# Fitting a nanobody to a carrier domain

A surface that mixes charged side chains with hydrophobic patches poses a chemical problem: a binder must cover the greasy parts while compensating every charge it pulls out of water. Here that surface belongs to a carrier domain-containing protein from Gammaproteobacteria, and the binder is a nanobody. All structures and binding changes below are computed predictions, not laboratory observations.

Target sequence: MWCNHVIIKINHREEFMDTLIELLTNTFGIDESEINRYKTLEDMGLDSICIVELQVEIERKFSKKDGSLTLINTDTLDNILMKLDDI

Starting nanobody: QVQLQESGGGLVQAGGSLRLSCAASGSLSSVDAVDWDRQAPGKQRELVATINNEGRTNYADSVKGRFTISRDNAKNTVYLQMNSLKPEDTAVYYCNAGKYKGYRWEERYWGQGTQVTVSS

Modelled complex:
Amino acid sequence: MWCNHVIIKINHREEFMDTLIELLTNTFGIDESEINRYKTLEDMGLDSICIVELQVEIERKFSKKDGSLTLINTDTLDNILMKLDDI
Amino acid sequence: QVQLQESGGGLVQAGGSLRLSCAASGSLSSVDAVDWDRQAPGKQRELVATINNEGRTNYADSVKGRFTISRDNAKNTVYLQMNSLKPEDTAVYYCNAGKYKGYRWEERYWGQGTQVTVSS
């Protein structure tokens, strides 16, 4: 019945990604044109203070423990989602 | 439509190296990104490395400095060079590729996977 070529789906990354993009655009005012898979937080225009604020907002939005997430200026969207999966 | 086949997996001692290959049956120039993901027993699948059609790369933090993704358009193949392997790198490694608009897949094709086992 099941075909071996229909194997692995991304878990809930698409839902997490949509939520992250809304946060970046609506809360942090980042232009959607500056958001793509290969841009870092620094490329999107976030400085170190904004990155800490983003950290706190992501922890709250995704119901994570305070201080569990550490973002750096070279993180991309994929790096953020991977960090969220680990915590 | 693109079909992907991984190869190069196997058993290796900690500290060793392996090179995984992802051979495509369709042109890799028709996809926007090629990813290597991995899944260890009892864990969720995770992204390891990605390369786009312009050659830009990104890596999971756990493999930065040890793994290198590359592409050979003449051979229609993407590679994952894995150095300084650790037991925690043990997993089935999957090549996957497709059309990627901004931050979202529009089309995505998966290989069947190749087992990498790193013994201590």

Residues are numbered sequentially along each chain, without an antibody numbering scheme. Each variant is compared with its parent sequence, the best design so far.

## CDR2 and CDR1

N58T changes the binder's Asn58 in CDR2, which hydrogen-bonds to target Thr76 and Asn79. The predicted hold on the target is essentially unchanged, and the parent sequence stays. Threonine only grazes the target, so those hydrogen bonds appear dispensable.

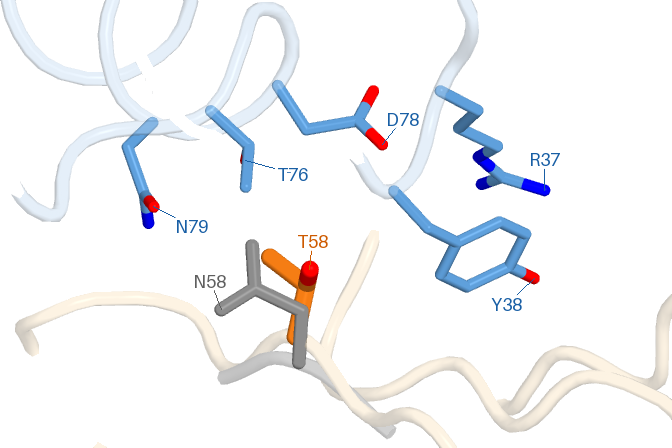
N58T beside target Arg37, Tyr38, Thr76 and Asn79, with the old side chain gray, the new one orange and target residues blue. Dashes in these pictures mark polar contacts in a single prediction; the description keeps to bonds found in a majority of the models.

D35N removes the charge from CDR1's Asp35, which forms a salt bridge with target Arg37. The computed effect on binding is strongly negative, and no reliable bound arrangement emerges. Asparagine is nearly the same shape as aspartate, which points to the charge as the important feature.

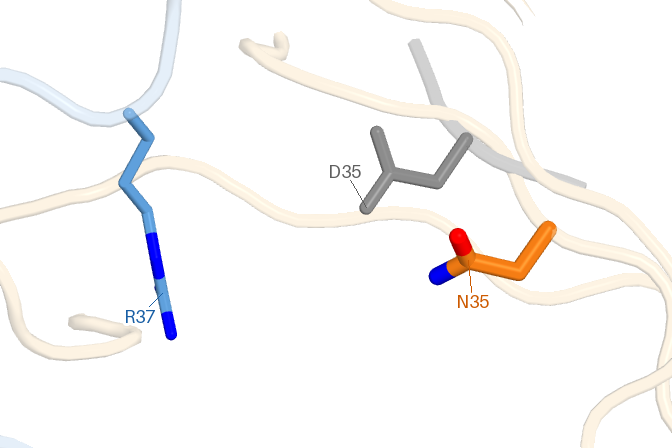
D35N beside target Arg37.

## Between CDR3 and CDR2

Y103L replaces CDR3's Tyr103, which rests against target Met17 and Ile21. Predicted binding is flat against the parent sequence, which is kept. Leucine touches target Ile21, Ile35 and Asn36, suggesting that another hydrophobic side chain can stand in for the ring.

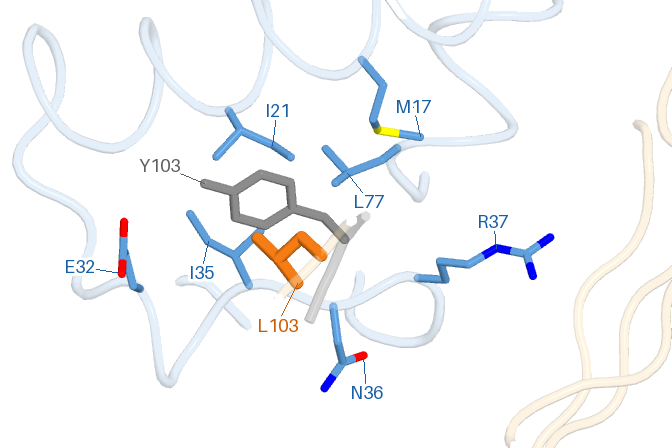
Y103L among target Met17, Ile21, Ile35 and Asn36.

R56P alters the binder's Arg56, which lies against target Tyr38, hydrogen-bonds to its backbone and pairs with target Asp43. If this mutation goes ahead, the parent sequence is expected to be the better binder. Proline makes no lasting contact, and the nanobody shifts, separating its Thr50 from Tyr38 as well. Uncovering that ring may explain the cost.

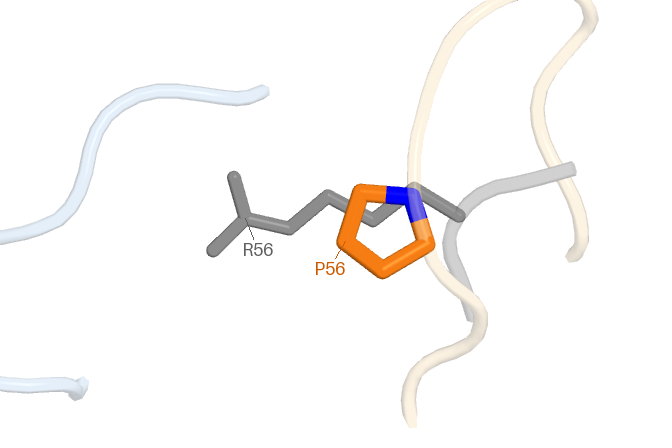
R56P, with the old binder overlaid on the new pose.

Y103R puts a positive charge where the binder's tyrosine meets target Met17 and Ile21. It is predicted to be a major setback. Arginine still touches Ile21 and gains a salt bridge to target Glu32, but the nanobody moves and its Gly102 loses a backbone hydrogen bond to target Arg37. The new ion pair probably cannot repay the cost of bringing charge onto a greasy patch.

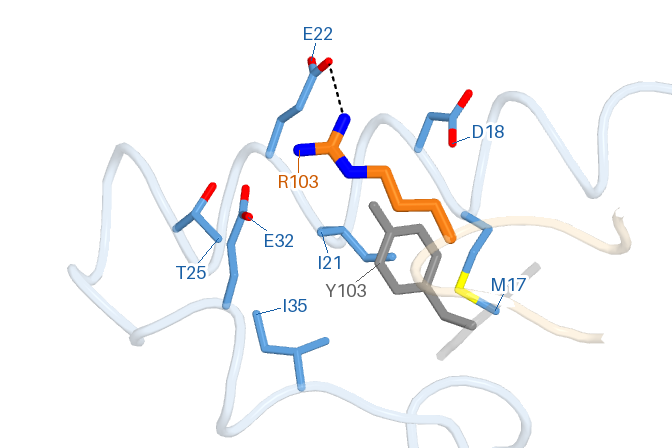
Y103R near target Met17, Ile21 and Glu32.

K99P changes CDR3's Lys99, which has no persistent target contact. For this variant, modelled association is disfavored relative to the parent sequence. Proline finds no partner either, yet the pose changes and binder Thr50 loses packing against target Arg37 and Tyr38. Proline's restricted backbone may reshape the loop.

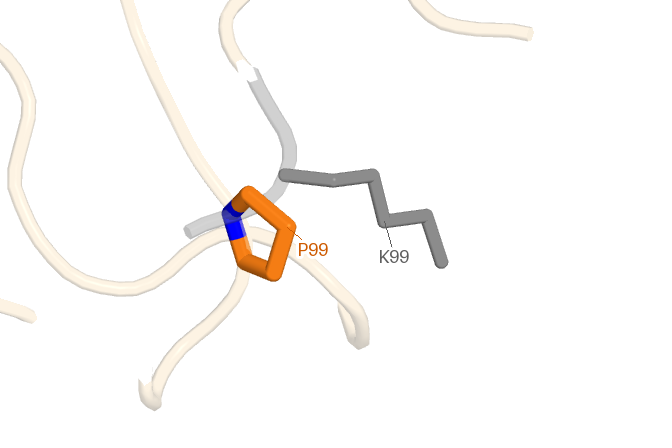
K99P on the binder.

## Along CDR2

N58A trims away the binder amide that bonds to target Thr76 and Asn79. The predicted hold loosens. Alanine only skims the surface, and binder Arg56 and Gly102 lose their hydrogen bonds to the target backbone. Since threonine is tolerated, this position may need some bulk or polarity more than those particular amide bonds.

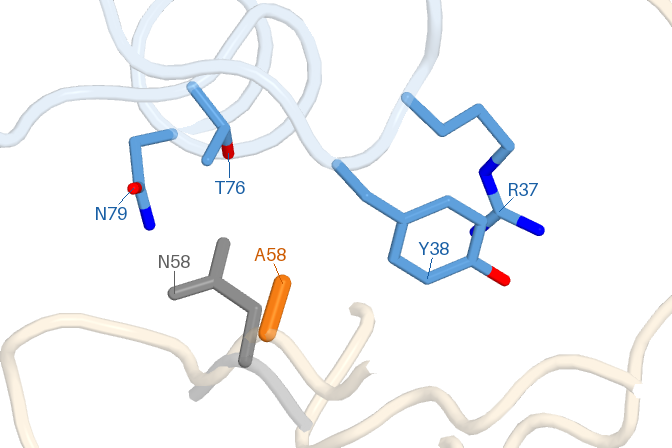
N58A near target Arg37, Tyr38, Thr76 and Asn79.

Y59T replaces the binder's Tyr59, whose backbone hydrogen-bonds to target Asn79. The computed effect on binding is negative. Threonine makes only glancing contact with target Asn79 and Met82, and binder Thr50 lets go of target Arg37. The tyrosine side chain may help hold this strand in position.

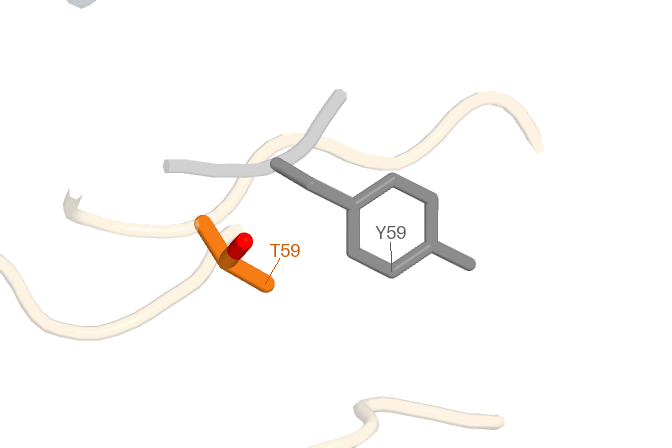
Y59T on the binder.

R56V swaps the binder arginine that engages target Tyr38 and Asp43 for a small hydrophobic residue. Predicted binding is level with the parent sequence, so the mutation is not adopted. In a shifted pose, valine keeps only the packing against Tyr38. That contact, which proline lacks, seems to matter more than the salt bridge.

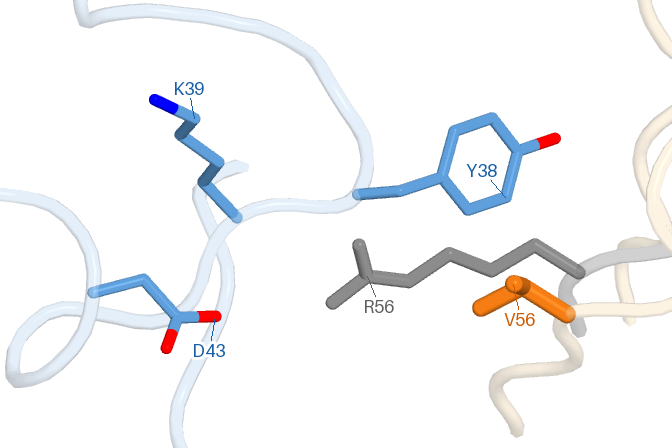
R56V beside target Tyr38, Lys39 and Asp43.

T50Y enlarges the binder's Thr50, which both touches and hydrogen-bonds to target Arg37 and Tyr38. If it goes ahead, the parent sequence is expected to be roughly matched, so threonine stays. Tyrosine lies against both residues and target Asp78, while the repositioned framework reaches target His12 and Arg13. Added packing plausibly offsets the lost hydrogen bonds.

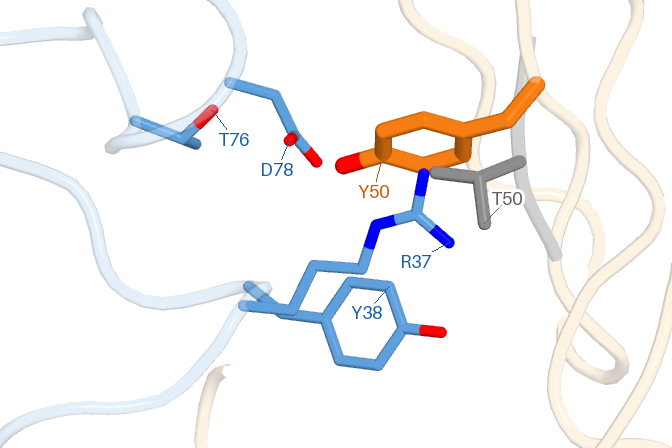
T50Y with target Arg37, Tyr38, Thr76 and Asp78.

T50Q offers the same target pair, Arg37 and Tyr38, a flexible amide in place of threonine. The prediction is a severe setback, with no dependable pose to inspect. Size alone is an unlikely cause, since tyrosine fits. Glutamine may supply neither threonine's compact hydrogen bonding nor a ring's broad surface.

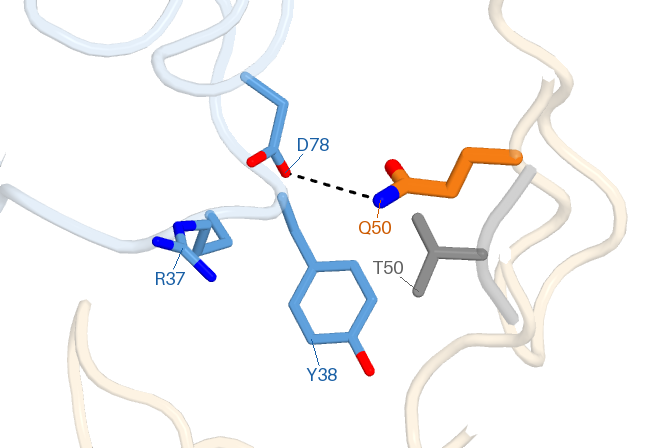
T50Q with target Arg37, Tyr38 and Asp78.

## CDR3 against the target's Arg37

Y100E puts an acid in place of the binder's Tyr100, which leans on target Arg37. Modelled association is less favorable than for the parent sequence. Glutamate does form a salt bridge with Arg37 and a hydrogen bond to target Tyr38, but binder Thr50 loses its packing on both. The new bonds may not cover that loss and the cost of dehydrating a carboxylate.

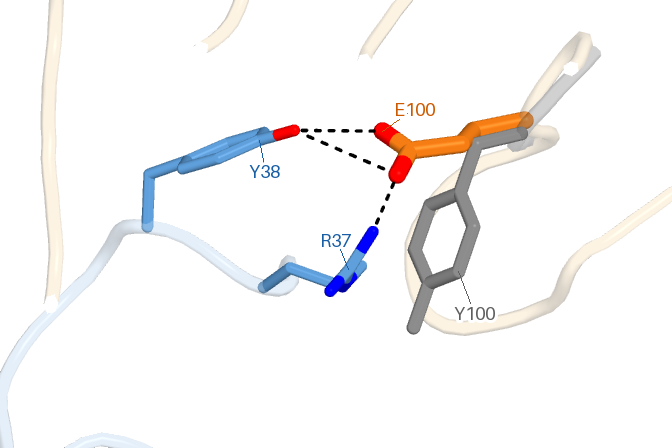
Y100E beside target Arg37 and Tyr38.

Y100F removes just the hydroxyl from that binder ring against target Arg37. The predicted hold weakens. Phenylalanine still touches Arg37, but the nanobody shifts, and its Thr50 and Gly102 lose their hydrogen bonds to that residue. Together, the two variants suggest that ring and hydroxyl both help seat the loop.

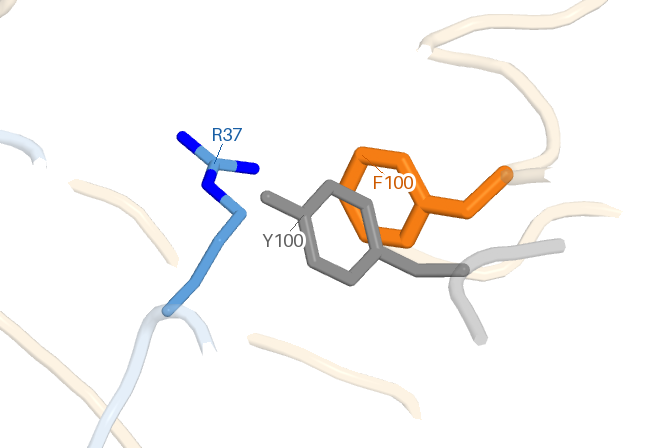
Y100F beside target Arg37.

## CDR2 against the target's Tyr38

R56Y places an aromatic ring where the binder's arginine contacts target Tyr38 and Asp43. The computed effect on binding is positive, and this variant becomes the parent sequence. Tyr56 packs against Tyr38 without arginine's polar bonds. As the pose adjusts, binder Tyr103 reaches target Ile35, while binder Thr50 gives up its contacts with Tyr38 and its packing on target Arg37. A broad ring may cover Tyr38 better than arginine or valine can.

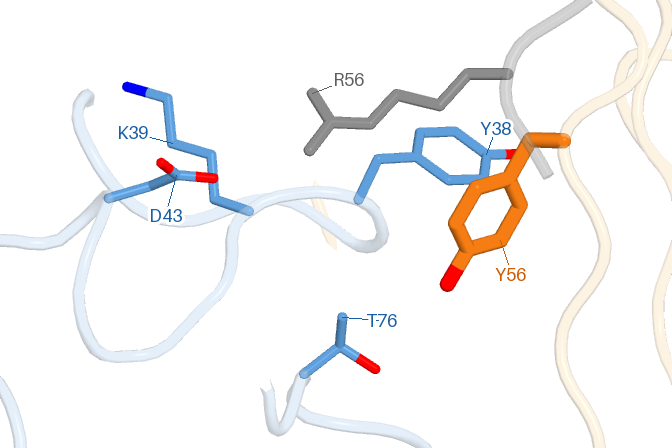
R56Y with target Tyr38, Lys39, Asp43 and Thr76.

Y56S shrinks the binder's new ring on target Tyr38 to a small polar side chain. Predicted binding is down against the parent sequence, so Tyr56 stays. Serine still touches Tyr38, and binder Thr50 even recovers its lost contacts. This suggests that the ring's surface is worth more than those contacts, and that a hydroxyl alone cannot replace it.

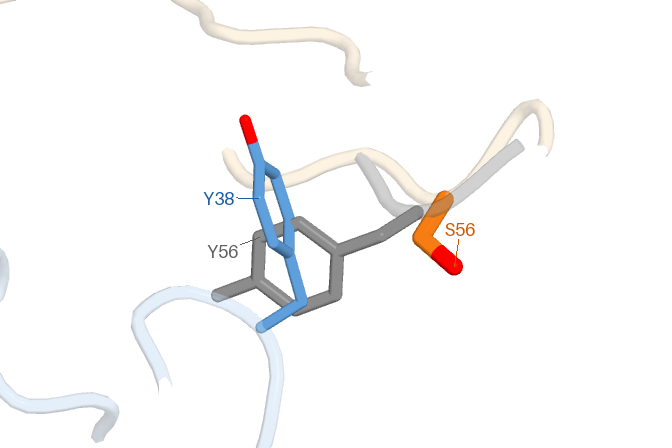
Y56S beside target Tyr38, with the old binder overlaid on the new pose.

## CDR1 and CDR3

V31I adds one carbon to the binder's Val31, which has no stable contact with the target. If it goes ahead, the parent sequence is expected to be outperformed, so the mutation is carried forward with R56Y. Isoleucine makes no stable contact either, although binder Thr50 regains packing on target Arg37. The contacts offer no clear explanation, and any benefit is probably indirect.

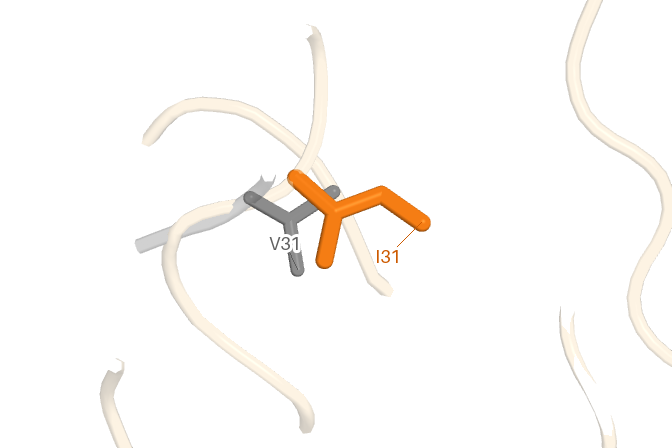
V31I on the binder.

Y103D replaces the binder's Tyr103, which now lies against target Met17, Ile21 and Glu32 and hydrogen-bonds to that glutamate. It is predicted to be a large setback, leaving no credible pose. Aspartate probably leaves the hydrophobic patch uncovered while repelling Glu32.

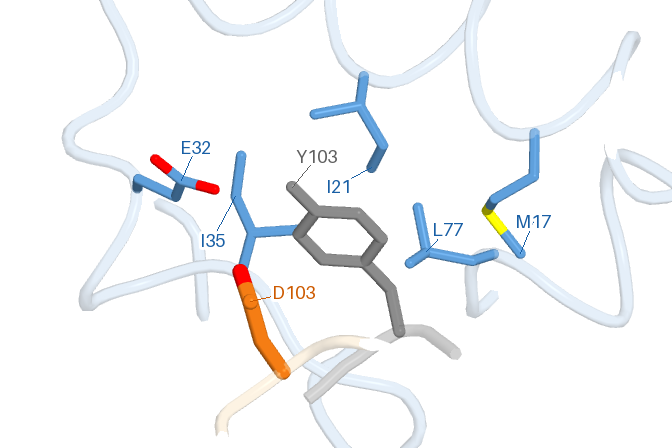
Y103D overlaid on the earlier design's pose, near target Met17, Ile21, Glu32 and Ile35.

## What this surface asks of a binder

The best design is V31I/R56Y, predicted to bind far better than the starting nanobody.

Final sequence: QVQLQESGGGLVQAGGSLRLSCAASGSLSSIDAVDWDRQAPGKQRELVATINNEGYTNYADSVKGRFTISRDNAKNTVYLQMNSLKPEDTAVYYCNAGKYKGYRWEERYWGQGTQVTVSS

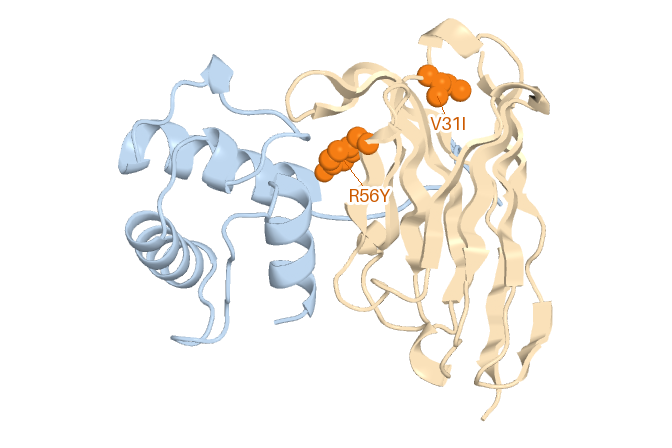
The final complex, with the target pale blue, the binder pale orange and the side chains changed by V31I/R56Y as orange spheres.

The predictions favor a binder built around the target's Arg37 and Tyr38. Arg37 is best met by a negative charge at binder position 35 and a tyrosine at 100. Tyr38 is best met by an aromatic ring at binder position 56. The target patch around Met17 and Ile21 calls for an uncharged, largely hydrophobic side chain at binder position 103, either tyrosine or leucine.

In the binder's supporting positions, the predictions favor threonine or tyrosine at 50, asparagine or threonine at 58, tyrosine at 59 and isoleucine at 31. They disfavor neutralizing Asp35, either charge at 103, proline at 56 or 99, glutamine at 50, serine in place of Tyr56 and alanine at 58. They also caution against trading a well-placed ring for a salt bridge: at both 100 and 103, the bridge forms and predicted binding still falls.